The target was a Maf-like protein from the fabids, a group of flowering plants, and the sequence used may be just one domain of it. Its binding site was a mix of helices, loops and short stretches of strand, with charged and hydrophobic side chains lying close together. The binder was a nanobody of 118 residues.

Target sequence: MSFQIILGSASMARRKILAEMGYEFTILTADIDEKSIRMDKPEELVMVLAEAKADAIISRLQSTSQPDEDAHATLLITADTVVVYEGIIREKPSSKEEAWNFIKGYSGGQAAVIGSVFVTNLKTGKRKGGCCRAEVYFHVIPEEIIDSLIEEGITLDVAGGLMLEHPLISPFVEAVVGTTDTVMGLPKEFTEKLIHEALQLP

Starting nanobody: QVQLQESGGGLVQAGGSLRLSCAASAAIFRLYDMGWYRQAPGKERAAAAAAGYGGWTWAADSVKGRFTISRDNAKNTVYLQMNSLKPEDTAVYYCAAITDASDSPDYWGQGTQVTVSS

Computed backbone of the complex, before any changes:
Amino acid sequence: MSFQIILGSASMARRKILAEMGYEFTILTADIDEKSIRMDKPEELVMVLAEAKADAIISRLQSTSQPDEDAHATLLITADTVVVYEGIIREKPSSKEEAWNFIKGYSGGQAAVIGSVFVTNLKTGKRKGGCCRAEVYFHVIPEEIIDSLIEEGITLDVAGGLMLEHPLISPFVEAVVGTTDTVMGLPKEFTEKLIHEALQLP
Amino acid sequence: QVQLQESGGGLVQAGGSLRLSCAASAAIFRLYDMGWYRQAPGKERAAAAAAGYGGWTWAADSVKGRFTISRDNAKNTVYLQMNSLKPEDTAVYYCAAITDASDSPDYWGQGTQVTVSS
């Protein structure tokens, strides 16, 4: 391969997905004030956030003044993901009580995961991206399982209190409409398409 | 709350080895992805290595083959074995805990100094 990839995320799920696709990459992130960016539509929000991340990372790269002078293209991949329940964007729970109520709502029901991916070619400045949706359907989750999840505490650190790979939750996932890699934060097929478009490959 | 404490830093000659440890106080350690970041003098903090909850590991190109991350979930501890150290590895090394909901690590340790002399 004659190009380089920068992944604009610390997420291990996104790192693992990109590695499973066969790519090598470096990590570079830049903080943005995500809470100051508010959109009513989840699709618009994730797209604006992923582009804001790309812009912030590009600004960091320019300030370091060490460009790769080889003729190789460098691709920057940024992404954002939100959980939506009954049309409402669900952020990190503010308390154990709220986290419990979030998870109780998913029991016997569904939540949507909406994620964006953008690929920016740093040599040409061209940017391509969009968003993907997945829906996760749950069996009834026993309240004692919910209690155990809340007691662990990690639900306060994840959007919507939802961590699909968690051993206590995964047995209660009934179905995923869409792809699990979309749920995990980097839609494989869409990302591969964007990489090929950024490199002008078939 | 997750609290992270690094240890094992120090002064070592180039070509030598050092093992860093990071103990977590939180009962949920086994569900967090863990990583090591480093900040060289005058540089920004950069990702060096990471170990996923499920055992998958990642390392930056600059340390691949020299640094090995491992985790002992029974002891709530993650390790960074650093071999073939170079003066360029001189930095403050930070332990970090990461969830899928964040693009940046959620929790940081206090840091431990590693100095590699030529």

All structures and outcomes here were computed rather than measured, with each effect judged by comparing predicted interfaces. Numbering runs sequentially along each chain and follows no antibody scheme. Residues of the target are marked as such, and all others belong to the nanobody. Each variant was built on the working design, the best one so far, and compared with it.

The first variant was W58→Y, in CDR2, where the tryptophan lay against target R15, F25 and I27. This was predicted to impair binding severely, and the model could no longer place the nanobody with confidence. Tyrosine is aromatic too, but its smaller, more polar ring probably could not cover this largely hydrophobic patch as the indole had. The starting sequence remained the working design.

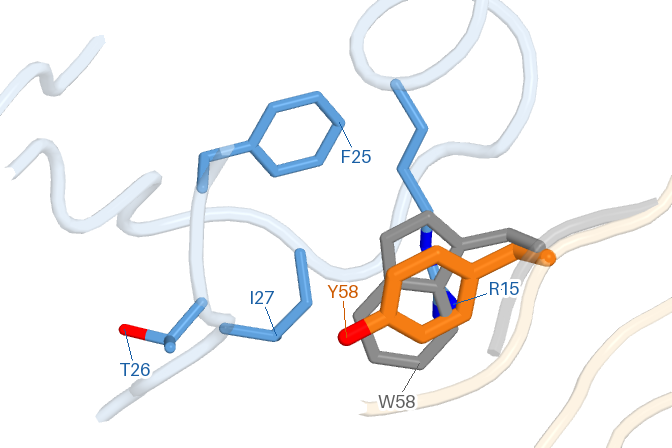
W58→Y is laid onto the earlier pose near target R15, F25 and I27, with the old side chain gray, the new one orange and target residues blue. Throughout, dashed lines are the polar contacts of just the one model drawn; only those that persist from model to model count as bonds in the text.

Next came I28→F + I98→V. In CDR1, I28 only grazed target E152 and I154, while I98 in CDR3 rested on target A10. Computed binding went down, and the pair was dropped. F28 reached target E152, but V98 had no lasting contact. CDR3 also traded contacts, with gains at T99 and D103 and losses at A101 and S104. Shortening residue 98 may have unsettled the loop, though neither replacement was tested alone.

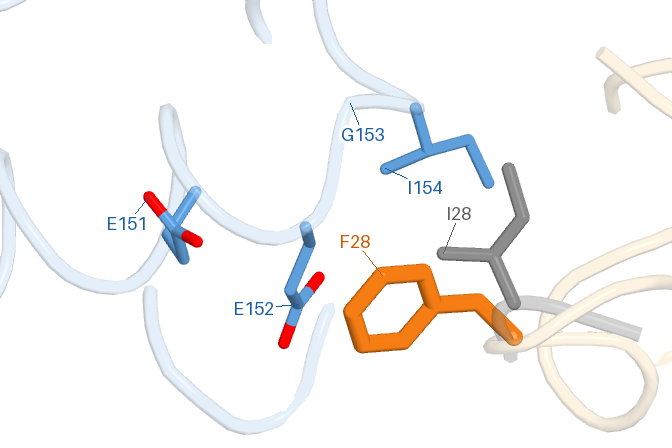
I28→F is shown beside target E152 and I154.

S104→D changed a CDR3 serine that hydrogen-bonded to target D31. By the model, this variant was far less likely to bind, and it had no reliable pose. A hydroxyl can donate a hydrogen bond to aspartate, whereas a second carboxylate would be expected to repel it. The serine stayed.

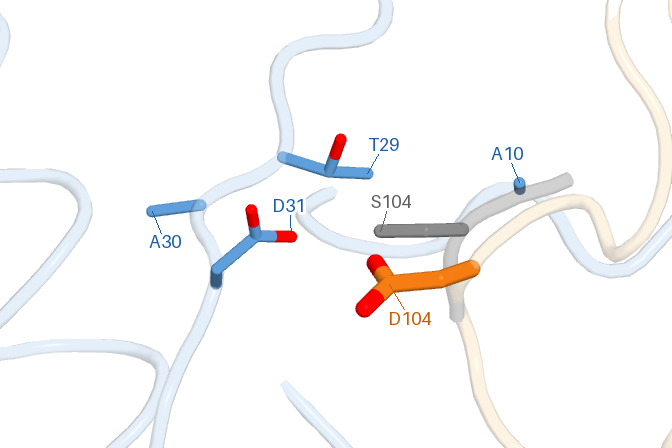
S104→D is shown with target A10, T29 and D31.

In CDR2, G52→L put a branched side chain where glycine had made only faint contact with target M12. The replacement was predicted to be strongly deleterious, leaving no trustworthy complex, and was discarded. Leucine can pack well against methionine, but there was probably too little room for it here.

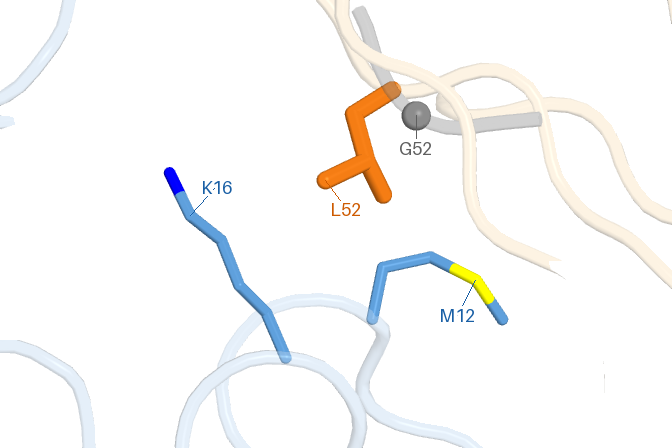
G52→L is shown near target M12 and K16.

D103→W + P105→I altered the middle of CDR3. D103 formed salt bridges with target R14 and K53, a hydrogen bond to target S9 and a backbone hydrogen bond with target A10, although it also lay near the acidic target E34 and D80. P105 sat against target A10. Computed binding fell sharply, with no dependable pose, and both original residues stayed. Tryptophan cannot supply the charge that this polar pocket seemed to call for, but losing the rigid proline may have mattered too.

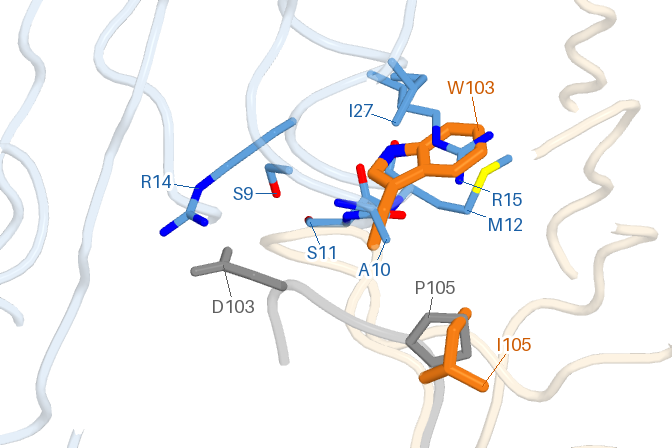
D103→W + P105→I is laid onto the earlier pose near target S9, A10 and R14.

Y32→V + Y53→A replaced a tyrosine in each of CDR1 and CDR2. Y32 leaned on target I154 and hydrogen-bonded to target D157, while Y53 just brushed target P167. The variant was expected to be a much weaker binder, had no convincing pose and was set aside. Valine lacks both the reach and the hydroxyl of Y32, which made it the likelier cause, though the effects could not be separated.

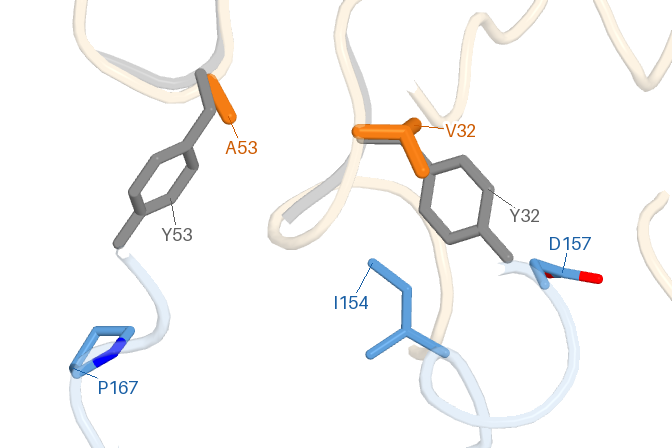
Y32→V + Y53→A is laid onto the earlier pose near target I154, D157 and P167.

Y53→H changed only the CDR2 tyrosine at the edge of target P167. This was predicted to improve binding, and the variant became the working design. H53 packed against target M163 and hydrogen-bonded to target E165, so its compact ring, carrying a hydrogen-bond donor, apparently suited this mixed hydrophobic and acidic spot. Elsewhere, T99 gained packing on target D157, while A101 lost its contact with target V158 and S104 its hydrogen bond to target D31.

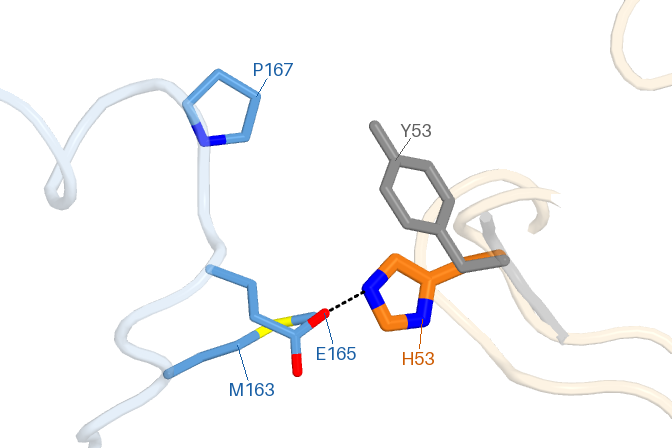
Y53→H is shown with target M163, E165 and P167.

D106→F followed, at a CDR3 aspartate that formed a salt bridge with target K92. The model rated the variant far less likely to bind and found no secure placement for it. Phenylalanine presumably left the lysine without its counter-charge while adding bulk to a polar spot. D106 was retained.

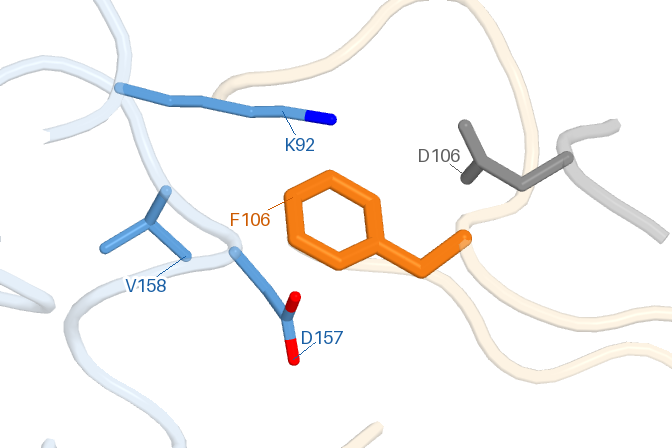
D106→F is shown near target K92, D157 and V158.

In L31→R + S104→D, the CDR1 leucine had been nestled against target I154 and H166, and the serine by now only skimmed target A10, T29 and D31. The pair was predicted to impair binding greatly, gave no credible pose and was not kept. S104→D had already done as much alone in the starting design, so little could be learned about arginine at position 31.

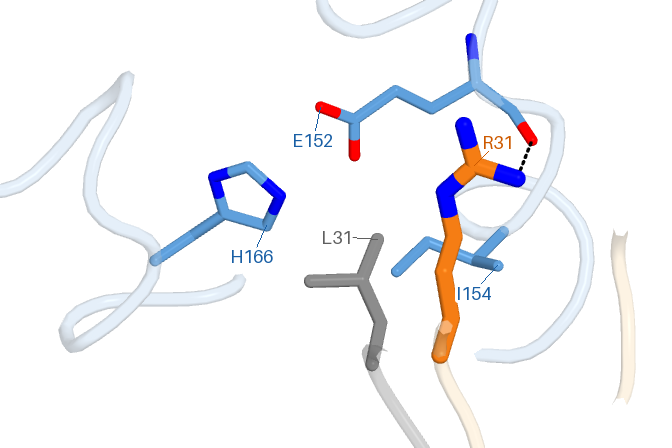
L31→R is shown near target E152, I154 and H166.

D33→N + S102→G involved a CDR1 aspartate that packed against target M12 and a CDR3 serine lightly touching target S9, A10 and S11. Computed binding dropped steeply and the pose became uncertain, so the working design stood. The contacts did not explain so large an effect, although glycine may have made CDR3 too flexible.

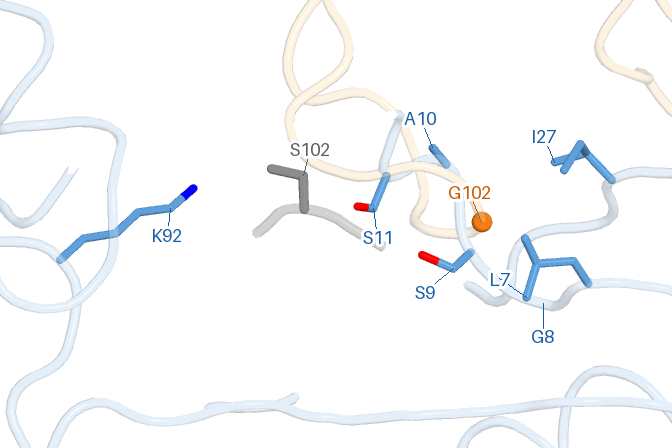
S102→G is laid onto the earlier pose near target S9, A10 and S11.

H53→S + P105→E replaced the histidine contacting target M163 and E165, along with the proline beside target A10. This combination was predicted to be highly deleterious, with no settled pose, and was abandoned. Serine was probably too short to reproduce the histidine's contacts, and glutamate added charge to an already acidic loop while removing the proline's constraint. Either could have been responsible.

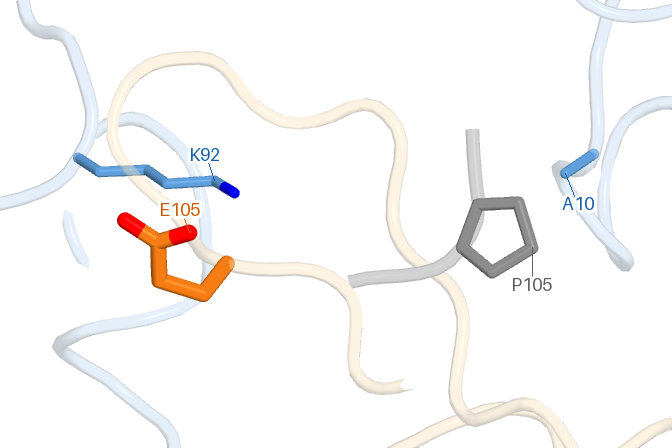
P105→E is laid onto the earlier pose near target A10 and K92.

I98→H + S104→L changed the isoleucine resting on target A10 and the serine loosely facing target A10, T29 and D31. The result was expected to be a stronger binder and took over as the working design. L104 packed against target T29 and D31, whereas H98 made only glancing contact with target A10 and R15, and R30 lost its salt bridge to target E152. The leucine's added surface, free of aspartate's negative charge, was a plausible source of the gain, but the credit belonged to the pair.

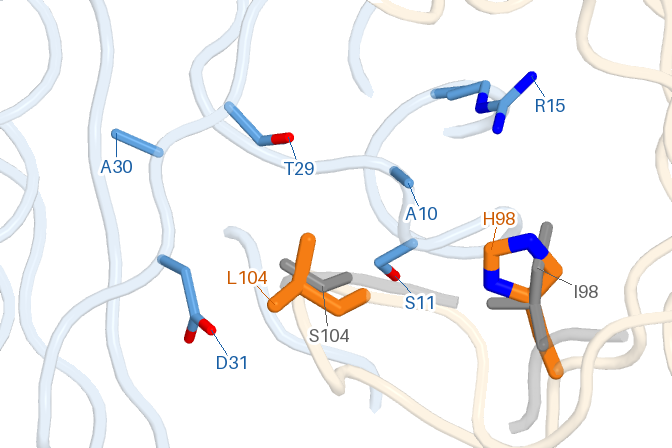
I98→H + S104→L is shown with target A10, R15, T29 and D31.

D100→Y + S102→A also lay within CDR3. D100 hydrogen-bonded through its backbone to target S11, and S102 was in slight contact with target S11 and K92. The pair was predicted to be neutral and was not adopted. Y100 kept the bond to target S11, added backbone hydrogen bonds with target M12 and A13, and packed against target M12, A13, E165 and M184. A102 formed a backbone hydrogen bond with target S11. These gains may have been offset by T99 losing its hydrogen bond to the target D157 backbone and D103 its packing on target K53.

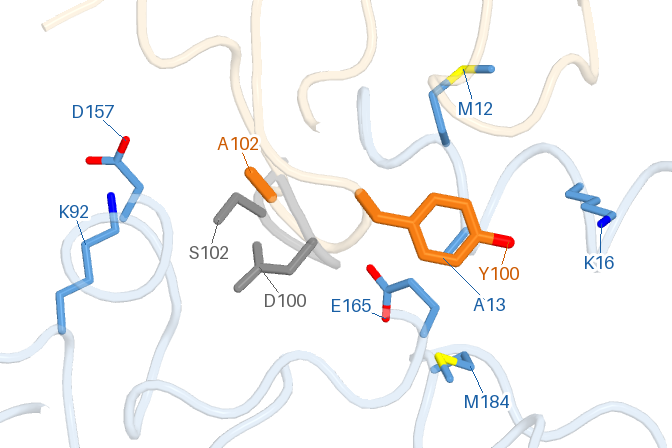
D100→Y + S102→A is shown with target M12, A13, E165 and M184.

D33→K + D103→N replaced the aspartate against target M12 and the one bridging to target R14 and K53. By the model, binding became much less likely, with no well-defined complex, and both aspartates stayed. Asparagine has nearly the shape of aspartate but cannot form salt bridges, which suggested that charge mattered at position 103. However, the long, positive lysine at position 33 could also have disrupted the fit.

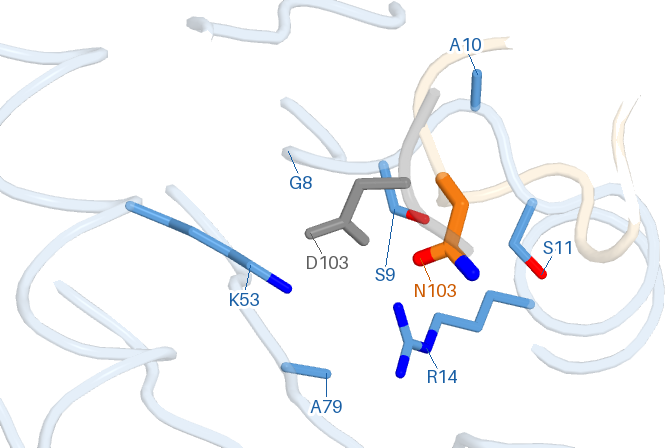
D103→N is laid onto the earlier pose near target S9, R14 and K53.

D100→Y was then tried alone, at the aspartate whose backbone bonded to target S11. Computed binding went down, and the replacement was left out. Y100 again made backbone hydrogen bonds to target S11, M12 and A13 and packed against target A13, E165 and M184, so the contacts did not account for the decline. Comparison with the earlier pair suggested that S102→A had compensated for a cost of the tyrosine.

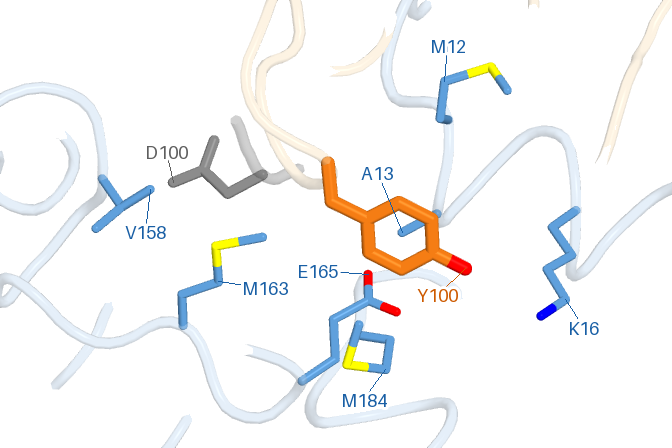
D100→Y is shown with target M12, A13, E165 and M184.

Y32→G + D33→P changed neighbours in CDR1, the tyrosine that engaged target I154 and D157 and the aspartate beside target M12. This was predicted to impair binding drastically, and no reliable pose emerged, so the pair went no further. Glycine removed the ring and its hydroxyl, and a glycine followed by proline may well have reshaped the backbone.

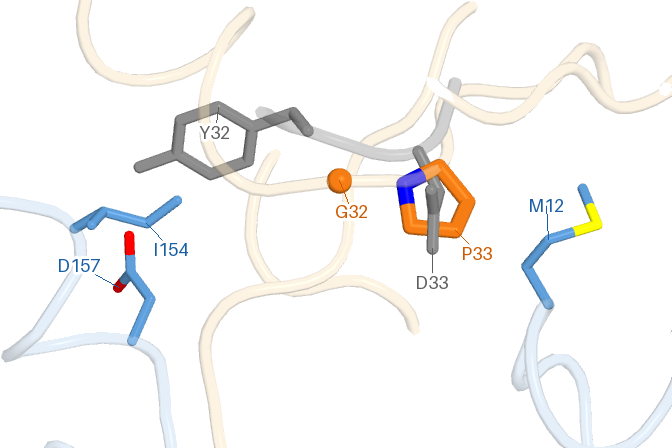
Y32→G + D33→P is laid onto the earlier pose near target M12, I154 and D157.

At the end of CDR3, Y107→R replaced a tyrosine that both hydrogen-bonded to target D157 and packed against it. The variant was expected to be a weaker binder, and Y107 remained. R107 did form a salt bridge with target D157, and framework K64 gained one with target E24. Evidently these did not make up for the tyrosine, perhaps because a flexible arginine lacked the ring's close fit.

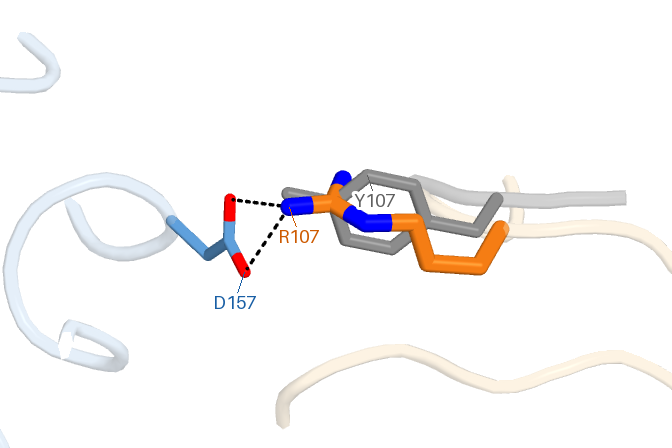
Y107→R is shown with target D157.

G52→S + L104→R changed the CDR2 glycine that hardly reached target M12 and the CDR3 leucine lying on target T29 and D31. The pair was predicted to be beneficial and became the working design. S52 packed against target M12, apparently small enough to fit where leucine had not. R104 made only light contact with target A10, D31 and I32, but its positive charge may have complemented the acidic target D31 from a distance. Neither contribution was isolated.

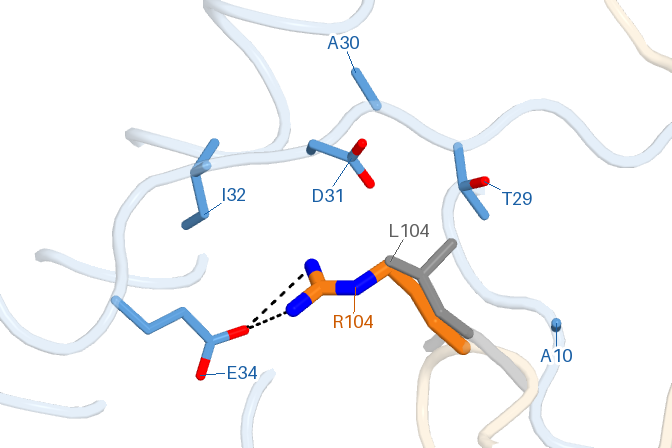
L104→R is shown near target A10, D31, I32 and E34.

That variant was the best design overall, differing from the start by G52→S + Y53→H + I98→H + S104→R. It was predicted to bind far better than the starting nanobody, with a confidently modelled interface in which H98 now hydrogen-bonded to the backbone of target A10.

Final nanobody: QVQLQESGGGLVQAGGSLRLSCAASAAIFRLYDMGWYRQAPGKERAAAAAASHGGWTWAADSVKGRFTISRDNAKNTVYLQMNSLKPEDTAVYYCAAHTDASDRPDYWGQGTQVTVSS

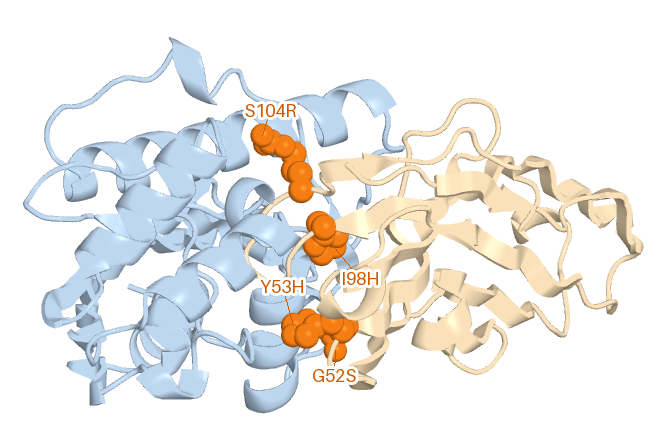
The whole final complex is shown with the target pale blue, the nanobody pale orange and the side chains that differ from the start as orange spheres.

Taken together, the predictions favored a binder that joined broad aromatic packing to well-placed polar groups. In CDR2, they favored tryptophan at position 58 over target R15, F25 and I27, a small residue at 52 beside target M12, and histidine at 53 to meet target M163 and E165. W56 also covered target M12, R15, K16 and A19, but was never varied. In CDR3, they favored aspartate at 106 for target K92 and tyrosine at 107 for target D157. The support for D103 in the pocket of target R14 and K53, for L31, Y32 and D33 in CDR1, and for H98, P105 and a leucine or arginine at 104 was less direct, because it came from paired replacements.

The predictions argued against negative charge at position 104 near target D31, a bulky residue at 52, a smaller ring at 58 and loss of the salt bridge at 106. They also gave no reason to pursue extra contacts for their own sake, since tyrosine at 100 and arginine at 107 each made new interactions yet, on their own, lowered computed binding.